Substitutions in a minibinder against a DUF2293 domain-containing protein

The target is a DUF2293 domain-containing protein from Hyphomicrobiales.

Target sequence: MATERQRAIDRAMRATTPRIPYLDAETVRSAARSRHLRTVGPDQAFWLAAIAHIRHSYTDYDQLRDEGYDRDAALYFILDAINDVLDRWGSTRRLDSYPEAESEDGVPPPSVRSLGA

Starting binder sequence: SEGREALKQLKASLLDAQVAIIRSFKASGSTDTEPPIRAFERARDAALAAVEREIASLSEAERREVRRKAREVVRIARSAFLKALEKTLRAMQ

Predicted complex (target, then binder):
């Protein structure tokens, strides 16, 4: 029988990434239960496990790190690939990037531009 | 948008080129960094030409903005490439 925490992780997965493939869901579910993620809430444990899984399984992140790219540089280049996977999974969340041209995507509160204009 | 897609493709093209260049440099056994830097410059120029083709149908203002963002993408990619090249060179010591 699944624990209360396991059920909460499953609910977060279903709500956030409803089209996640079965094998990816099993991997993320297992990773979210890892000991180092028990210190955070189940929603955050799911999200951190999902992002780590995508980063390692669907991008060149590990290869870039092995080839001398630092963490920030590697993340810069693979961010679009992560978000493409999240889009395929129907994700309600995206992984944010540094806001070089952020003003187009970064208007979740009532935008001052739309009100001030 | 065509501009946003062009910038996404620019990043992908520069990344693919950089990875191939670093691997070729490692395989060569050479410590001369001029050939990999010239290879990056050729890849940069080809990728920027592709951006120009992709945005040709946009307004002048839109093309200007895409070019500004493309220069920033290139700056970041060059910095990351040079750092990776330096680390690779040091590992050969």
């Amino acid at each position: 029988m699944a624990t209360e925490r396991q059920r909460a992780i499953d609910r977060a997965m279903r709500a956030t990434t409803p089209r996640i493939p079965y094998l990816d869901a099993e991997t993320v579910r297992s990773a979210a239960r890892s000991r180092h993620l028990r210190t955070v809430g189940p929603d955050q444990a799911f999200w951190l496990a999902a992002i780590a899984h995508i980063r390692h399984s669907y991008t060149d992140y590990d290869q870039l790190r092995d080839e001398g790219y630092d963490r920030d540089a590697a993340l810069y280049f693979i961010l679009d690939a992560i978000n493409d996977v999240l889009d395929r999974w129907g994700s309600t969340r995206r992984l944010d990037s540094y806001p070089e041209a952020e003003s187009e995507d970064g208007v979740p509160p009532p935008s001052v531009r739309s009100l001030g204009a | 948008s065509e501009g946003r897609e062009a910038l996404k493709q620019l990043k992908a093209s520069l990344l693919d080129a950089q990875v191939a260049i670093i691997r070729s440099f490692k395989a060569s056994g050479s410590t001369d960094t001029e050939p990999p830097i010239r290879a990056f410059e050729r890849a940069r120029d080809a990728a920027l030409a592709a951006v120009e083709r992709e945005i040709a149908s946009l307004s002048e203002a839109e093309r200007r903005e895409v070019r500004r963002k493309a220069r920033e993408v290139v700056r970041i990619a060059r910095s990351a490439f040079l750092k990776a090249l330096e680390k690779t060179l040091r590992a050969m010591q």

All structures and binding changes described here are computed predictions rather than measurements.

The first design carries Arg23→Gln in binder helix 1, where the arginine forms a salt bridge with target Glu67. Against the starting design, it likely loses on predicted binding. The variant has no reliable placement on the target, plausibly because neutral glutamine cannot replace the charge pair.

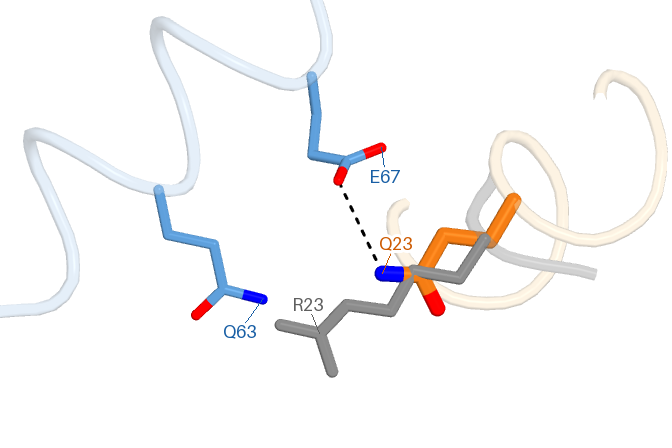
Arg23→Gln near target Gln63 and Glu67, with the old side chain gray, the new one orange and target residues blue. These views use one predicted model apiece and draw its polar contacts as dashes; the discussion ignores those that don't recur across predictions.

Thr88→Lys, in helix 3, replaces a threonine that only grazes target Glu67. The model suggests that it enhances binding, and it becomes the running best. The lysine lies against Glu67 and hydrogen-bonds to the backbone of target Asp66, while binder Arg23 also settles against Glu67. A long, positive side chain probably suits this acidic patch.

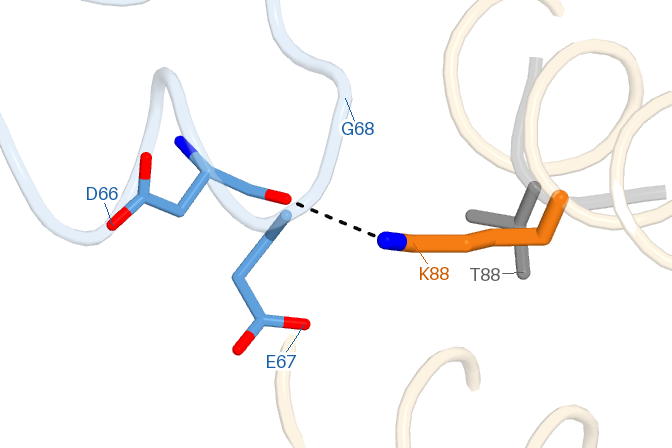
Thr88→Lys beside target Asp66, Glu67 and Gly68.

Ile22→Val shortens a helix 1 residue that rests on target Tyr69. Predicted affinity goes down. Valine only brushes target Glu67 and Tyr69, which suggests that the extra carbon of isoleucine helps it reach the ring.

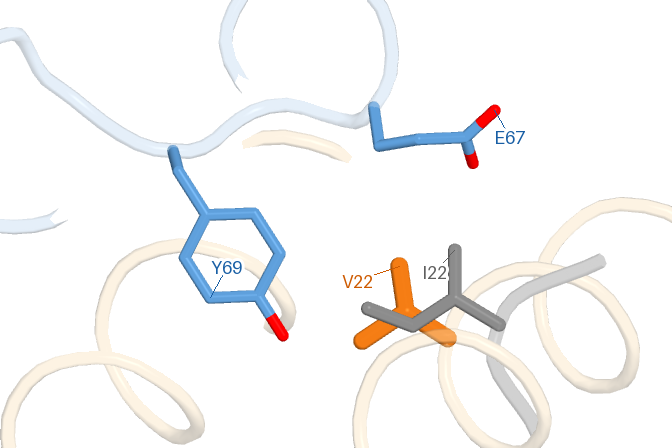
Ile22→Val with target Glu67 and Tyr69.

Leu15→Phe alters a helix 1 residue seated against target Leu64 and Phe77. The substitution strongly disfavors binding in the model. No dependable bound arrangement emerges, and the rigid aromatic ring may be too bulky for this hydrophobic site.

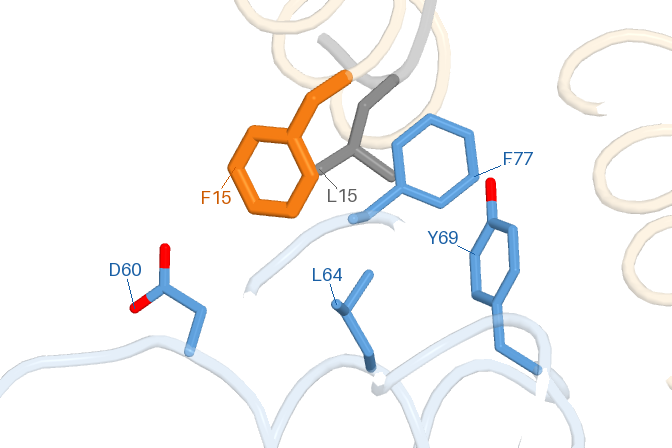
Leu15→Phe among target Asp60, Leu64, Tyr69 and Phe77.

Arg23→Tyr/Lys88→Glu changes two binder residues that contact target Glu67, the first through a salt bridge. Computed affinity is far lower than for the running best, and the binder's placement is uncertain. Removing two positive charges and adding a negative one beside an acidic patch is a likely cause, although the two effects cannot be separated.

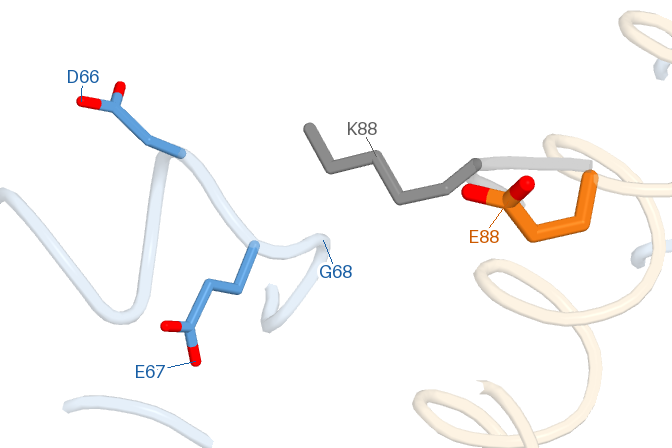
Lys88→Glu near target Asp66, Glu67 and Gly68.

Leu15→His/Arg23→Asp replaces the leucine on target Leu64 and Phe77 and the arginine paired with target Glu67. Carrying both, the binder is predicted to be much weaker than the running best. The model settles on no clear complex. Histidine may be too polar for its site and aspartate may repel Glu67, but neither is tested alone.

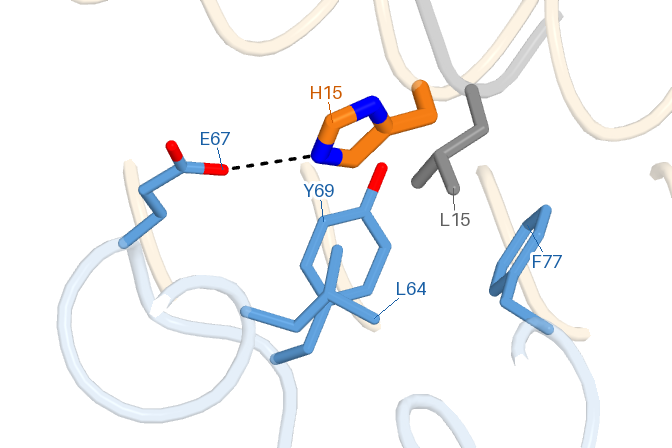
Leu15→His with target Leu64, Glu67, Tyr69 and Phe77.

Val19→Leu enlarges a helix 1 residue in contact with target Tyr69. It likely loses to the running best on modelled binding. Leucine meets target Gln63, Leu64 and Glu67 instead, binder Ile22 also leaves Tyr69, and binder Asp16 comes close to the like-charged target Asp60. These costs may outweigh a new salt bridge between binder Lys88 and target Glu67.

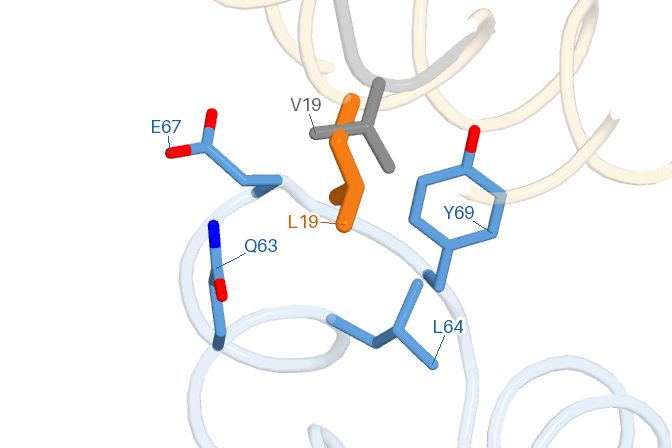
Val19→Leu among target Gln63, Leu64, Glu67 and Tyr69.

Lys8→Asp reverses the charge of a helix 1 residue that lies against target Asp80 and forms a salt bridge with target Asp84. According to the model, it greatly diminishes binding. The new contacts cannot be assigned reliably, but repulsion from the two target aspartates is a reasonable explanation.

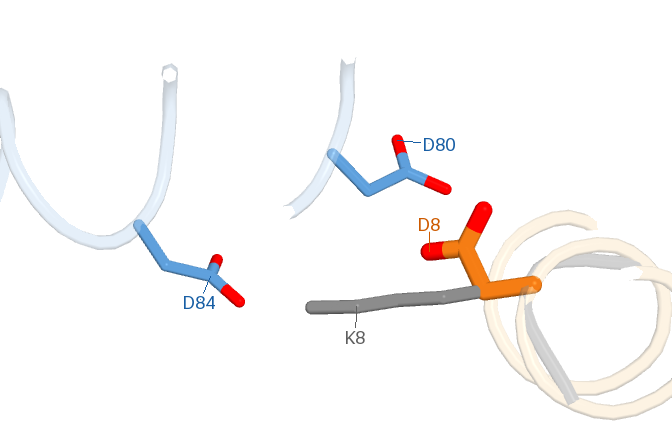
Lys8→Asp near target Asp80 and Asp84, with the variant laid onto the earlier design's pose.

Ala77→Ser/Ala84→Leu changes two helix 3 alanines, the first touching target Phe77 and the second target Gly68 and Tyr69. Predicted affinity rises, and the pair joins Lys88 in the running best. Both positions keep their partners, but the binder shifts. Its Lys11 gains a hydrogen bond to the backbone of target Tyr76, its Leu15 reaches target Tyr69 and its Ala80 meets target Phe77, while its Ile22, Arg23 and Lys88 lose packing contacts. Leucine may cover the target loop more fully, though neither substitution can be credited alone.

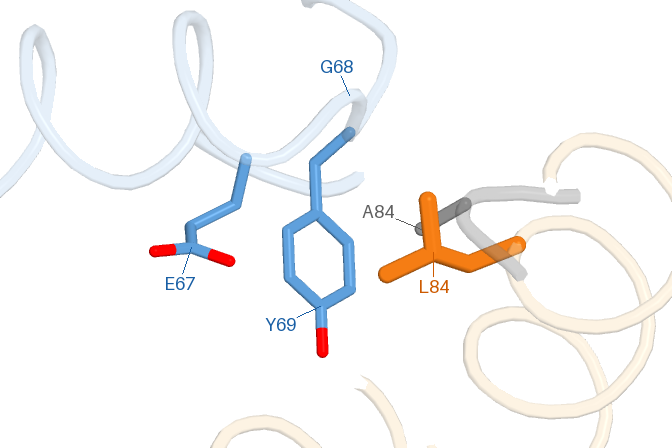
Ala84→Leu beside target Glu67, Gly68 and Tyr69.

Val19→Arg puts a charged residue in place of the valine on target Tyr69. It favors binding in the model and is carried forward. Arginine forms salt bridges with target Asp60 and Glu67 and lies along target Leu64 and Tyr69. Combining charge pairing with nonpolar contact apparently outweighs the loss of binder Arg23's salt bridge and binder Leu15's contact with Tyr69.

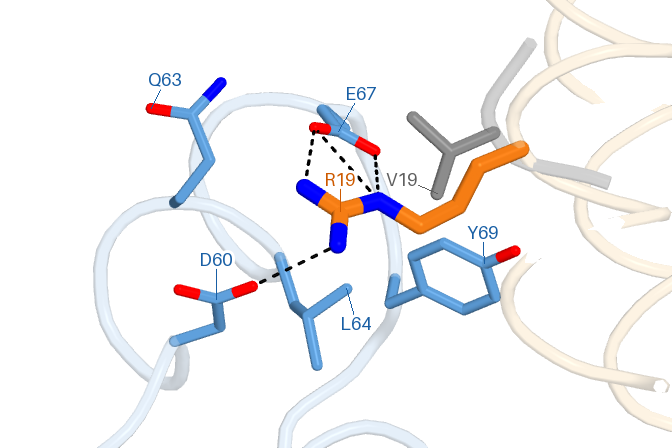
Val19→Arg among target Asp60, Gln63, Leu64, Glu67 and Tyr69.

Arg4→Asp/Leu84→Phe alters a helix 1 arginine with no lasting target contact and the leucine on target Gly68 and Tyr69. Computed affinity is lower than for the running best. The aspartate likewise finds no stable partner, while phenylalanine keeps the loop contacts and adds target Glu67. The contacts do not explain the decline, which could reflect ring bulk or a more negative binder facing an acidic site.

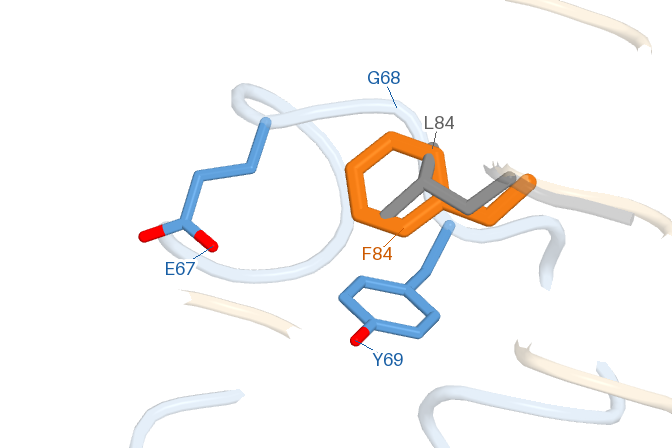
Leu84→Phe with target Glu67, Gly68 and Tyr69.

Ile76→Val/Lys87→Tyr, in helix 3, replaces an isoleucine resting on target Tyr76 and a lysine hydrogen-bonded to the backbone of target Gly68. With both, the design is expected to bind about as well as the running best, which stays unchanged. Valine still reaches Tyr76, whereas the new tyrosine only skims Gly68, so the lost hydrogen bond may contribute little.

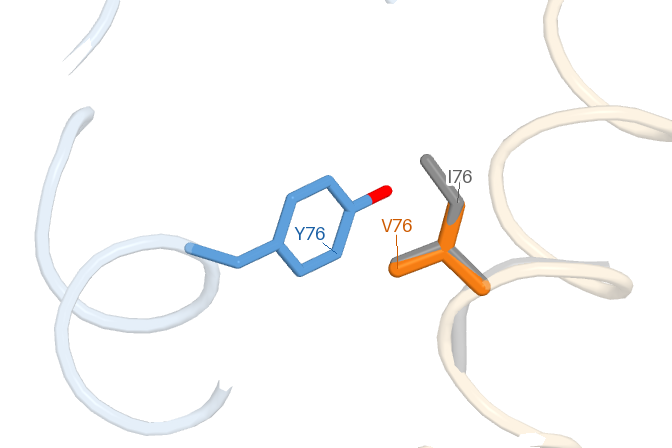
Ile76→Val beside target Tyr76.

Arg19→Phe replaces the arginine that bridges target Asp60 and Glu67. Against the running best, it likely loses on predicted binding. Phenylalanine contacts target Leu64, Glu67 and Tyr69 but cannot form salt bridges, suggesting that charge underlies the advantage of arginine.

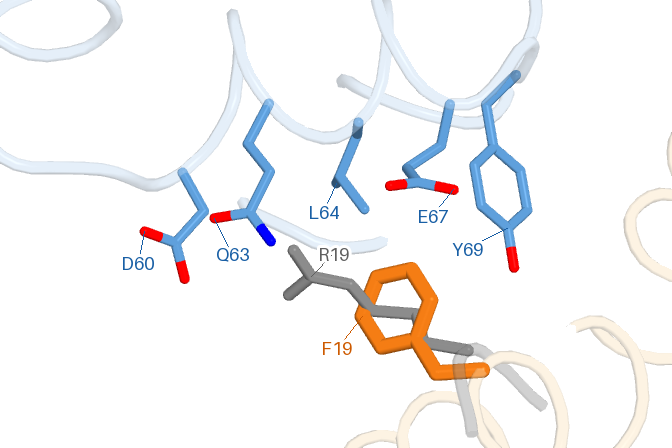
Arg19→Phe among target Asp60, Gln63, Leu64, Glu67 and Tyr69.

Leu15→Tyr/Lys87→Asn changes the leucine on target Leu64 and Phe77 and the lysine bonded to target Gly68. The model indicates sharply diminished binding. Tyrosine keeps both of leucine's partners and adds a hydrogen bond to target Asp60, while asparagine hardly reaches Gly68. The earlier Leu15→Phe result points to the ring at binder position 15, though this design does not isolate it.

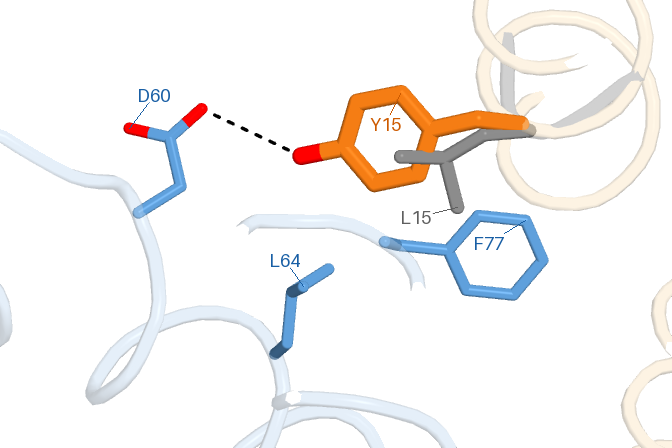
Leu15→Tyr near target Asp60, Leu64 and Phe77, with the old binder laid onto the new pose.

Leu15→Phe, now made in the current running best, again replaces the leucine against target Leu64 and Phe77. It strongly disfavors predicted binding. Phenylalanine touches the same residues, so the contacts alone do not account for the loss. A poorer fit of shape is plausible.

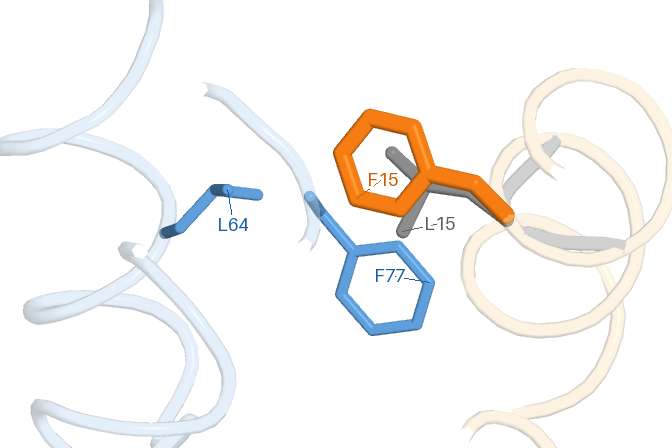
Leu15→Phe near target Leu64 and Phe77, with the old binder laid onto the new pose.

Ile76→Arg introduces a charge where isoleucine meets target Tyr76. Predicted affinity is essentially flat, and the substitution is not kept. Arginine also rests on the ring, as valine does, so this contact seems to accept quite different side chains.

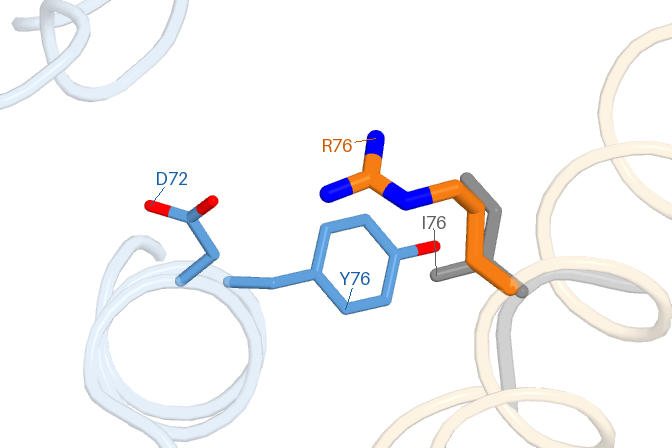
Ile76→Arg with target Asp72 and Tyr76.

Leu84→Met places an unbranched side chain where leucine covers target Gly68 and Tyr69. Computed affinity is similar to that of the running best, which retains leucine. Methionine makes the same contacts, probably because it is comparable in size and also hydrophobic.

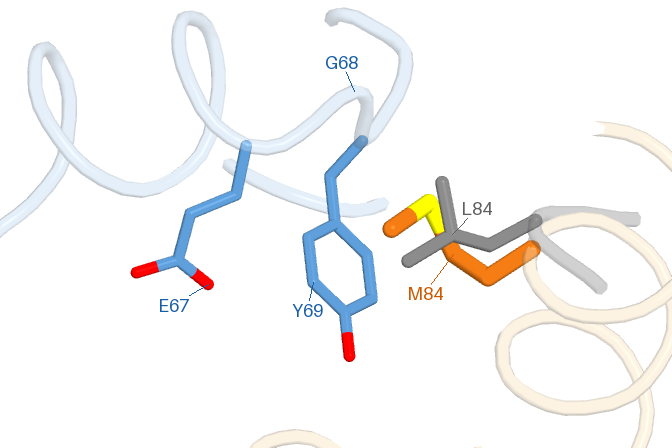
Leu84→Met beside target Glu67, Gly68 and Tyr69.

Leu15→Gln exchanges the leucine on target Leu64 and Phe77 for a polar residue of similar size. Carrying it, the binder is predicted to be weaker than the running best. Glutamine keeps Phe77 but loses Leu64, and binder Gln18 gains contact with Phe77 as binder Ser77 loses it. An amide is probably a poor match for this nonpolar surface.

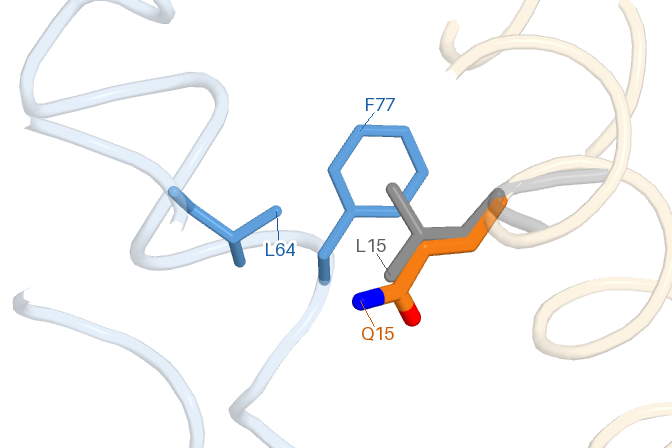
Leu15→Gln near target Leu64 and Phe77, with the old binder laid onto the new pose.

The best design overall carries Val19→Arg/Ala77→Ser/Ala84→Leu/Thr88→Lys. It is predicted to bind far better than the starting design, and its interface is modelled with confidence.

Final binder sequence: SEGREALKQLKASLLDAQRAIIRSFKASGSTDTEPPIRAFERARDAALAAVEREIASLSEAERREVRRKAREVVRISRSAFLKLLEKKLRAMQ

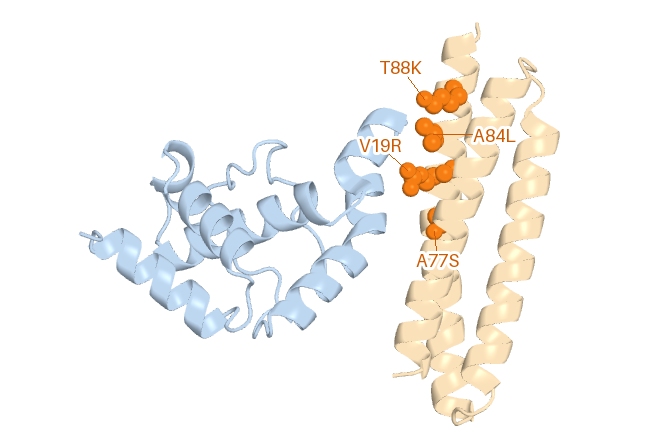
The final complex, with the target pale blue, the binder pale orange and side chains that differ from the start as orange spheres.

The predictions favor a binder that surrounds a closely fitted hydrophobic contact with positive charges. On binder helix 1, leucine at position 15 suits target Leu64 and Phe77 better than any replacement tried. Binder Lys8 pairs with target Asp84, and binder Arg19 with target Asp60 and Glu67. Binder Lys11 and Gln18, neither of them varied, add a salt bridge to target Asp80 and a hydrogen bond to target Tyr69, respectively. Binder Ile22 and Arg23 are preferred where tested, although their contacts do not persist in the final complex.

On binder helix 3, the predictions favor lysine at position 88, which ends up hydrogen-bonded to the backbone of target Glu67. Leucine or methionine at position 84 covers target Gly68 and Tyr69, in combination with the binder's small Ser77 and Ala80 against target Phe77. Binder position 76 tolerates variety, and position 87 may as well. The changes to avoid are aromatic or polar residues at binder position 15, a purely hydrophobic residue in place of Arg19, and negative charges facing the target's acidic side chains.